Mutating a nanobody against an FAD-binding protein

The target is an FAD-binding FR-type domain-containing protein.

Target sequence: MSSVSHVSEPMTASPFHQATLARREMLTPGMVRLTFSGEGLANFRSTGIPDEYIRLFFPDPESGQLVLPTIDADGRWTFPEERHRVRYSTYTVRSFDAVNRELDIDLVVHEGGQASDWAMAAPIGEHIVINNPRGLYVPPADLRWQLLIADATGLPAVARILEQTPAGIFSDIFVELADEAHVQALPDHPGARVTWLTGSGNGITESKIGSLLANAPRAQDGGYLWVAGEKSAVRELREQAKSLPCFVDGRQKLVAYWSHSPTV

Starting nanobody, numbered sequentially along the chain: QVQLVEYGGGSVQAGGYLRLSCVASGSNFIIKSMGWYRQAPGKERELVASITSSGRTKYADSVKGRFTISRDNAKNTVYLQMNSLKPEDTAVYYCAASLVSNFNQIYWGQGTQVTVSS

Structure prediction before any mutation:
């Protein structure tokens, strides 16, 4: 049965895809789901990795022109001389449906961001350019439990991780949100325990996730730590994880998804 | 891990109707969407209709107004009601499914022949 698309000869395949905005849905006041479709997604392929991400490329604000990097066969980016003209934002692939050829991205809503403003205002049928996905969640083969720590930017990946997690794996999940109104339903999973930390990490009240590992004993075997959030909080968690034998080599992935401006 | 079995194909005169069904069975799967593709001799396989678990549908332009897709989520079954059939609808019709946990893979049925005589 030849049901899966051939990828053996993408000799003319672009590292870029033109996606068409098909739907917009507010999931909470703090998060919007965009659904993309169209012929430009014919060659889009998910990695299958639940925290996989893509880049959305936006027109240069000064010229109104879309300026793209060159991406070579090895995935390396080359920027034009004025690299600030390449405008992009990184988002988790919340889902992809090969039967319908539809791609969902969940975006945090906030004022003043080009991507957030576009997500809230773009008309249905508008085009945008995306690149190929990459993912970083790779738990060990002996996984028995996982600790997932995220803010709103990591919440879409947490949801996909749960969807793909076998029923016998325990997931201890902490998600920090700016407002309790932003709490959303996650996929049901018999081994999931979800703790919502609301009202912090919002630029006014300091994030509380940076200290989550300090006082929490964990089983020695079978664990995996996954963290996505603000750079400073991720750095604090990385330092704490160094002293925890359960999260040694191959048992952790900590990634900064965004950062506050540190001084300016 | 999931099998798709089609029912309801056959031969019919132009202007007639057929109803296809497809049952998904197996273990430890959650269906995101199901649909029907068709392939006429010498042509590429094309999407005919699809339906998500929430009931949202999509149709090829060539079948809008004539074909209706529906599903029974409890039975993991999708139906295609094909009315006002034309000779151009002659093809092998394949059931397709995508799963929540496996985004790139389309699971295919064996296909069922639909033949529309003029």
């Amino acid at each position: 049965m030849s049901s899966v698309s051939h990828v053996s000869e993408p000799m003319t395949a672009s590292p870029f895809h033109q996606a068409t905005l098909a739907r917009r849905e507010m999931l909470t006041p703090g998060m919007v789901r965009l659904t993309f479709s169209g012929e430009g997604l014919a060659n889009f392929r998910s990695t299958g990795i639940p925290d996989e991400y893509i880049r959305l490329f936006f027109p240069d604000p000064e010229s109104g022109q879309l300026v793209l990097p060159t991406i070579d066969a090895d995935g390396r980016w080359t920027f034009p001389e004025e690299r600030h003209r390449v405008r992009y934002s990184t988002y988790t692939v919340r889902s992809f449906d090969a039967v319908n050829r539809e791609l969902d991205i969940d975006l945090v809503v906030h004022e003043g961001g080009q991507a957030s403003d576009w997500a809230m205002a773009a008309p249905i049928g508008e085009h945008i350019v995306i690149n190929n996905p990459r993912g970083l969640y790779v738990p060990p083969a002996d996984l028995r439990w996982q600790l997932l720590i995220a803010d709103a930017t990591g919440l879409p990946a947490v949801a996909r991780i749960l969807e793909q997690t076998p029923a016998g794996i325990f997931s201890d999940i902490f998600v920090e949100l700016a407002d309790e109104a932003h709490v959303q339903a996650l996929p049901d999973h018999p081994g999931a325990r979800v703790t919502w930390l609301t009202g912090s990490g919002n630029g006014i009240t300091e994030s509380k996730i940076g200290s989550l590992l300090a006082n929490a004993p964990r089983a020695q075997d079978g664990g995996y730590l996954w963290v996505a959030g603000e750079k400073s909080a991720v750095r604090e968690l990385r330092e704490q994880a160094k002293s925890l034998p359960c999260f040694v080599d191959g048992r952790q992935k900590l990634v900064a998804y965004w950062s506050h401006s540190p001084t300016v | 891990q999931v099998q798709l079995v089609e029912y309801g194909g056959g031969s019919v005169q132009a202007g007639g109707y057929l109803r296809l069904s497809c049952v998904a069975s197996g273990s430890n799967f959650i269906i995101k969407s199901m649909g029907w593709y068709r392939q006429a001799p010498g042509k590429e396989r094309e999407l005919v209709a699809s339906i998500t678990s929430s009931g949202r549908t999509k149709y090829a332009d060539s079948v809008k107004g004539r074909f209706t897709i529906s599903r029974d989520n409890a039975k993991n079954t999708v139906y295609l009601q094909m009315n006002s059939l034309k000779p151009e609808d002659t093809a092998v019709y394949y059931c397709a499914a995508s799963l929540v946990s496996n985004f790139n893979q389309i699971y295919w049925g064996q296909g069922t022949q639909v033949t529309v005589s003029s």

All structures and binding effects here come from computation rather than measurement.

What happens when the binder takes Ser33→Tyr + Met34→Val + Ala96→Thr + Ser98→Leu?

Prediction: The design ranks far lower than the start and cannot be placed reliably on the target. Originally, binder Ser33 hydrogen-bonds to target Asp97, and binder Ser98 rests against target Val99. Larger residues may crowd this spot, though no single mutation can be blamed.

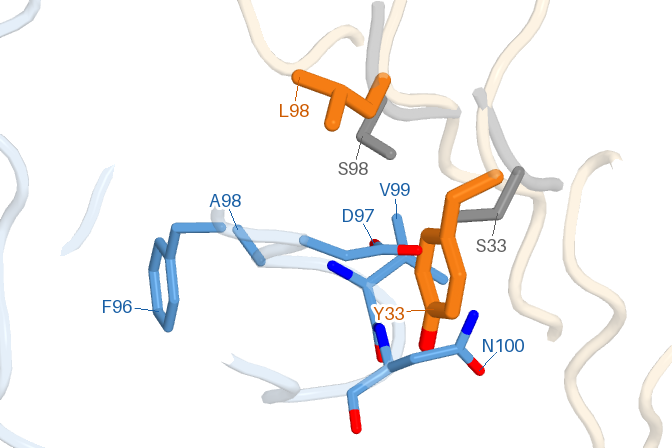
Ser33→Tyr + Ser98→Leu overlaid on the earlier pose, with old side chains gray, new ones orange, and target residues, including Asp97 and Val99, blue. Throughout, dashed lines are the polar contacts of just the one model drawn; the description keeps to bonds found in a majority of the models.

How about Arg56→Pro + Lys58→Leu + Phe103→Tyr + Asn104→Gln?

Prediction: This too ranks far lower, with no dependable pose. Binder Arg56 and Lys58 both start with salt bridges to target Glu102, and removing both positive charges is one plausible cause.

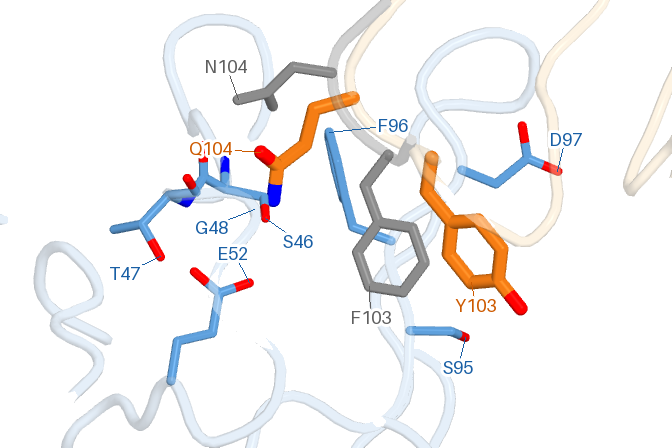
Phe103→Tyr + Asn104→Gln overlaid on the earlier pose, near target Ser46 and Phe96.

What if only CDR3 changes, through Ser98→Asn + Phe103→Gln + Asn104→Gln + Gln105→Asp?

Prediction: The design ranks higher and becomes the parent sequence. Where binder Phe103 lay against target Ser46, Ser95, Phe96 and Arg160, glutamine hydrogen-bonds to target Gln164 and the Phe96 backbone, suggesting that an amide suits this site. Binder Gln104 gives up a hydrogen bond to the target's Ser46 backbone and lies along Ser46, Thr47 and Gly48. Binder Asn98 adds contact with target Asp97, and binder Lys32 gains a hydrogen bond to target Ser95. The credit belongs to the group.

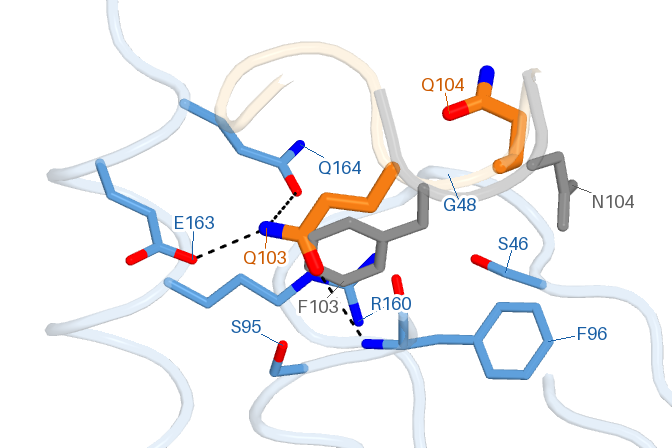
Phe103→Gln + Asn104→Gln beside target Ser46, Phe96 and Gln164.

What does Asp105→Met do?

Prediction: It ranks higher and is carried forward. The aspartate has no lasting partner, whereas methionine lies against Val4, Ser5 and His6 in the target's N-terminal tail. Backbone hydrogen bonds also appear from binder Ile106 and Trp108 to target Ser5 and Ser3, respectively. A flexible, nonpolar side chain probably gives the tail a surface to settle on.

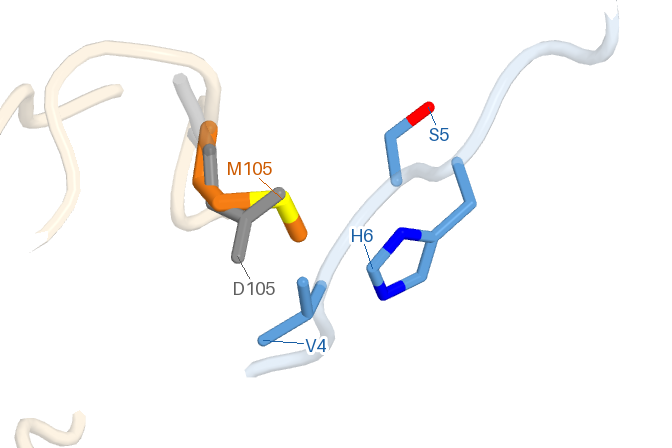
Asp105→Met beside target Val4, Ser5 and His6.

In CDR2, how does Arg56→His fare?

Prediction: It ranks lower than the parent sequence. Binder Arg56 touches target Arg23, despite their like charges, and forms a salt bridge with target Glu102. The shorter, mostly neutral histidine keeps the first contact but loses the bridge, with no new polar bond to compensate, which may explain the drop.

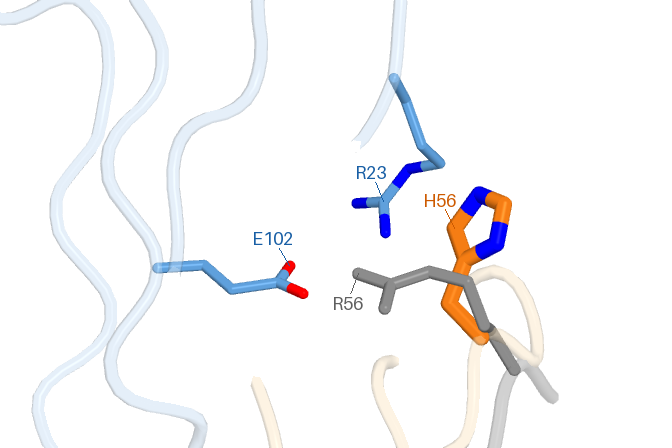
Arg56→His beside target Arg23 and Glu102.

What would you expect from Ser50→Ala + Thr52→Ile + Lys58→Glu + Asn98→Asp?

Prediction: The combination ranks far lower, and its placement is uncertain. In the parent sequence, binder Lys58 pairs with target Glu102, and binder Asn98 touches target Asp97. Both positions now put acid near acid, so repulsion is a reasonable suspect.

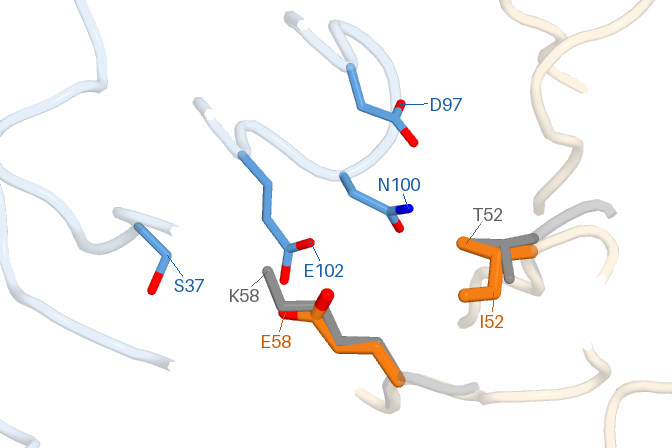
Thr52→Ile + Lys58→Glu overlaid on the earlier pose, near target Asn100 and Glu102.

And exchanging one hydrophobic residue for another, with Ile106→Phe?

Prediction: This alone ranks far lower, leaving no convincing pose. Binder Ile106 fits against target Ala98 and Val99 while its backbone bonds to target Ser5. A broad, rigid ring may not fit between the target's loop and tail.

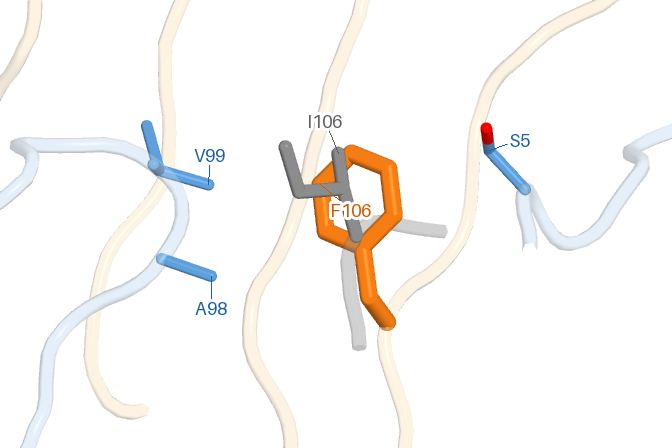
Ile106→Phe overlaid on the earlier pose, near target Ser5, Ala98 and Val99.

Where does Ser33→Asn + Met34→Glu + Gly35→Phe + Thr52→Ala land?

Prediction: It ranks far lower, without a well-defined complex. Of the original residues, only binder Ser33 makes a clear contact, its hydrogen bond to target Asp97. The others merely graze the target, but charge at 34 and bulk at 35 could disturb the nanobody's own packing.

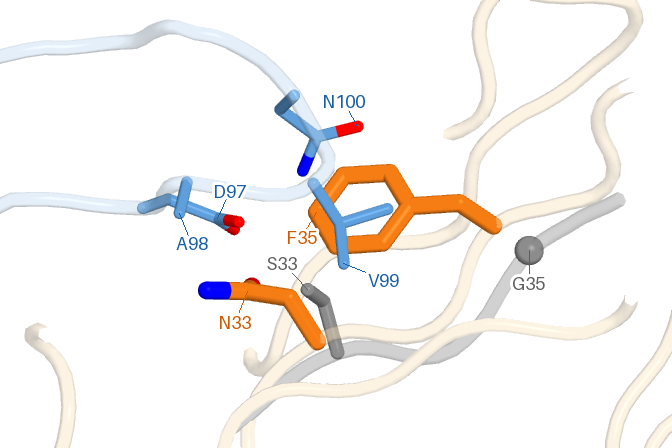
Ser33→Asn + Gly35→Phe overlaid on the earlier pose, near target Asp97 and Val99.

What follows from Ser33→Leu + Val100→Thr + Gln103→Asn + Tyr107→Phe?

Prediction: Again the design ranks far lower, and no trustworthy pose emerges. Leucine cannot reproduce the serine's bond to target Asp97. Asparagine may also fall short of target Phe96, Glu163 and Gln164, all hydrogen-bond partners of binder Gln103 in the parent sequence. These effects cannot be separated here.

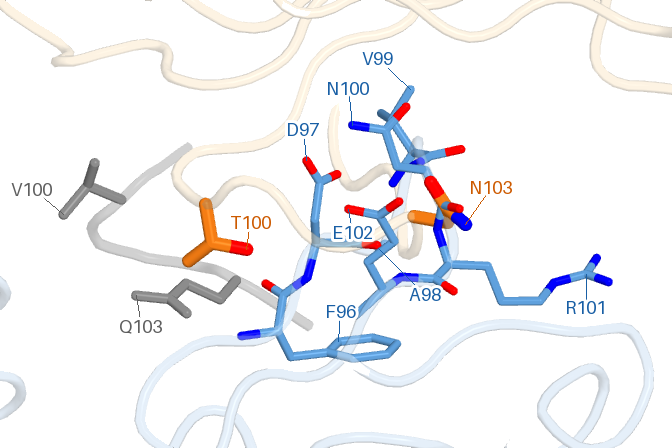
Gln103→Asn + Val100→Thr overlaid on the earlier pose, near target Phe96 through Glu102.

How does an aromatic ring do in CDR2, with Arg56→Phe?

Prediction: The design ranks lower. The ring still touches target Arg23, but the salt bridge to target Glu102 disappears. Packing alone seems a poor substitute for a polar bond here.

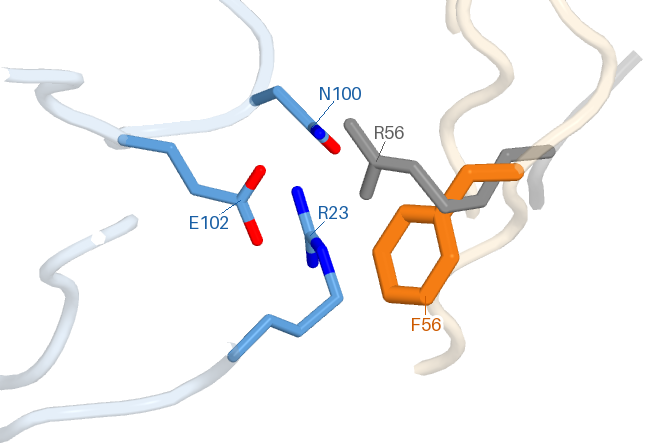
Arg56→Phe beside target Arg23, Asn100 and Glu102.

What about Tyr107→Ile?

Prediction: The rank is essentially unchanged, and the parent sequence stays. Binder Tyr107 leans on target Val4, while isoleucine finds no consistent partner, so that contact appears to contribute little.

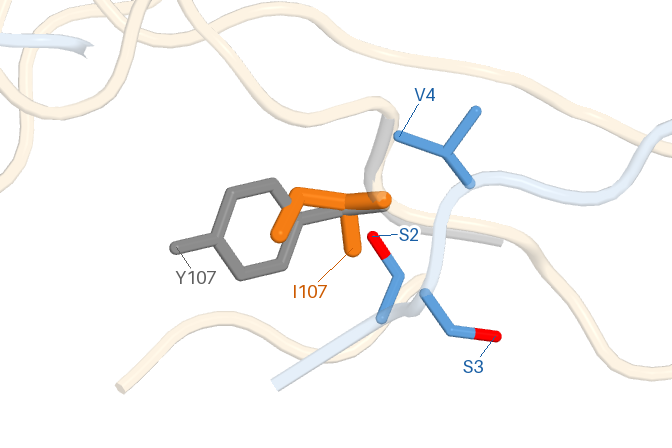
Tyr107→Ile beside target Ser2, Ser3 and Val4.

Which way does Gln103→Tyr move the design?

Prediction: It ranks lower. Tyrosine keeps a hydrogen bond to target Glu163, sits against target Ser95 and Phe96, and adds a backbone bond with target Ala98. However, the glutamine's bonds to target Phe96 and Gln164 vanish, as does the bond from binder Lys32 to target Ser95. The losses apparently outweigh the gains.

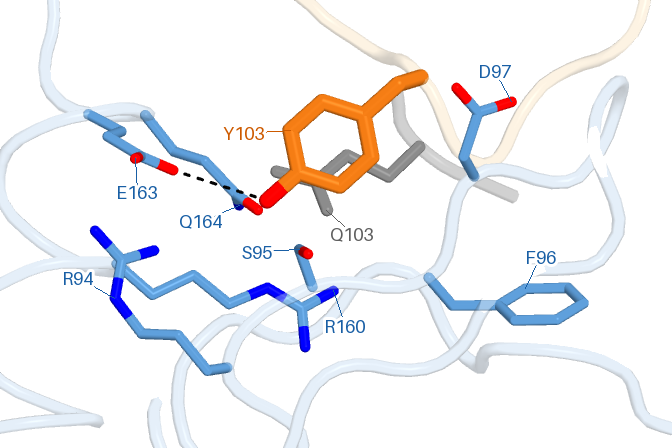
Gln103→Tyr beside target Ser95, Phe96, Glu163 and Gln164.

What comes of Arg56→Lys + Gln103→Pro + Ile106→Met + Tyr107→Asp?

Prediction: The result ranks far lower, with its position on the target unresolved. Lysine preserves the charge at binder position 56, but proline cannot supply the glutamine's hydrogen bonds, and methionine changes the shape facing target Ala98 and Val99. Any of the mutations could contribute.

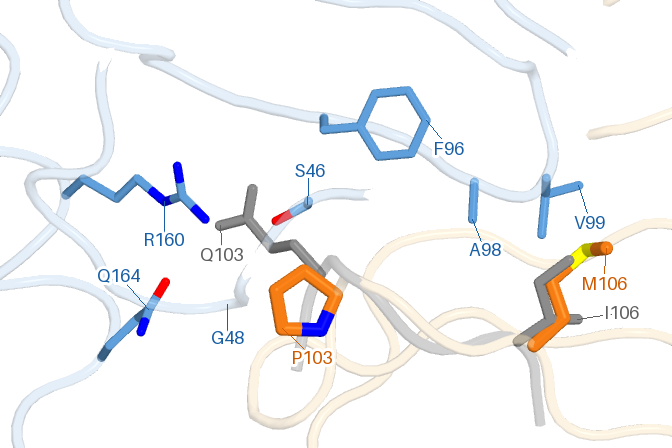
Gln103→Pro + Ile106→Met beside target Phe96, Ala98, Val99 and Gln164.

What if a side chain is removed altogether, with Ser50→Gly?

Prediction: This ranks higher and becomes the parent sequence. The serine's hydrogen bond to target Asn100 is lost, while binder Ala96 comes into contact with target Val99. The extra room may let this target loop seat more snugly, although the contacts do not establish that.

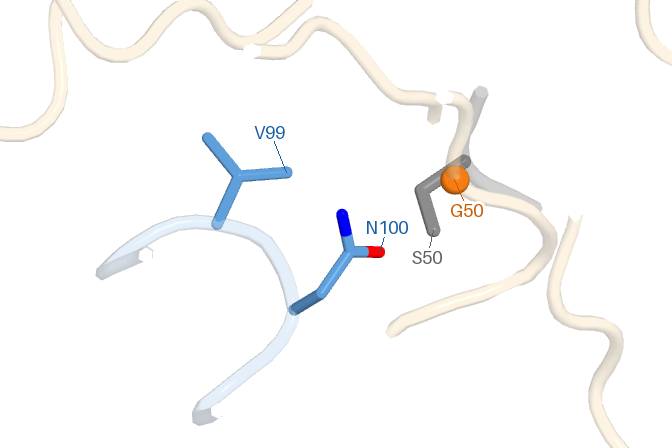
Ser50→Gly beside target Val99 and Asn100.

With Gly50 in the binder, how does Arg56→His fare?

Prediction: It ranks about level with the parent sequence, which keeps its arginine. The salt bridge to target Glu102 is lost as before, but histidine now hydrogen-bonds to target Arg23, and binder Lys58 gains packing against target Asn100. These may offset the loss, a reminder that a mutation's effect can depend on its background.

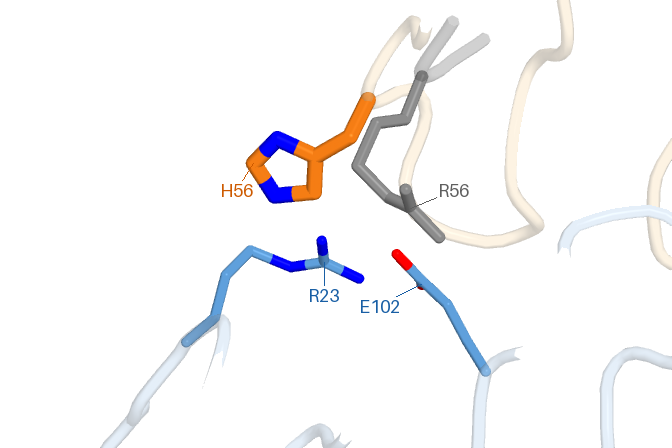
Arg56→His beside target Arg23 and Glu102.

What happens on restoring a starting residue, with Gln103→Phe?

Prediction: The design ranks far lower. The ring rests against target Phe96 and Arg160 but makes none of the glutamine's hydrogen bonds, and binder Val100 loses contact with target Glu163. The order of glutamine, tyrosine and then phenylalanine suggests that this site favors hydrogen bonding over aromatic packing.

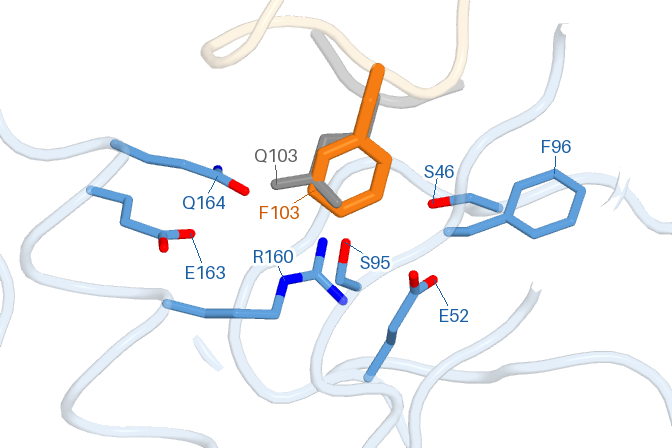
Gln103→Phe beside target Phe96, Arg160, Glu163 and Gln164.

The best design overall carries Ser50→Gly + Ser98→Asn + Phe103→Gln + Asn104→Gln + Gln105→Met. It ranks far higher than the start, with a confidently predicted interface.

Final sequence: QVQLVEYGGGSVQAGGYLRLSCVASGSNFIIKSMGWYRQAPGKERELVAGITSSGRTKYADSVKGRFTISRDNAKNTVYLQMNSLKPEDTAVYYCAANLVSNQQMIYWGQGTQVTVSS

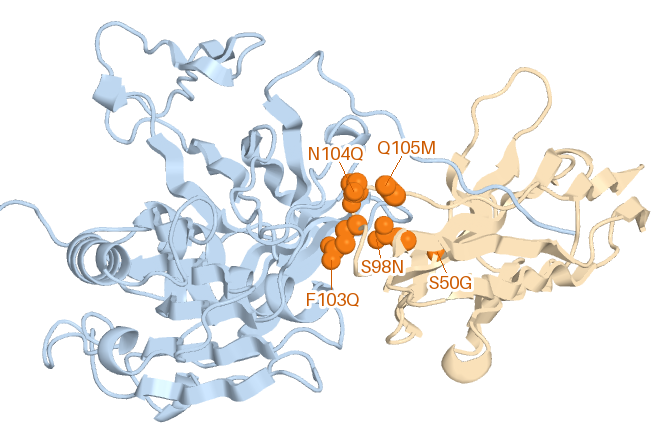
The whole final complex, with the target pale blue, the binder pale orange, and side chains that differ from the start as orange spheres.

So what does this target want from a binder? The predictions favor glutamine at binder position 103, bonding to the target's Phe96 backbone and to Glu163 and Gln164 on a helix. Around the target's Ala98 to Asn100 loop, they favor modest size in the binder: glycine at 50 and isoleucine at 106. At binder position 105 they prefer methionine to an acid, probably for contact with the target's tail. The tail's exact placement is less certain, since binder Met105 touches target Val7 in the final model.

At binder position 56 they favor a polar bond, from arginine or, alongside Gly50, from histidine. Binder Ser33 and Lys58 retain hydrogen bonds to target Asp97 and the Asn100 backbone and look worth keeping, though neither is mutated alone. The predictions argue against aromatic rings at binder positions 103 and 106, phenylalanine at 56 and, more tentatively, bulk at 33 or acids facing target Asp97 and Glu102.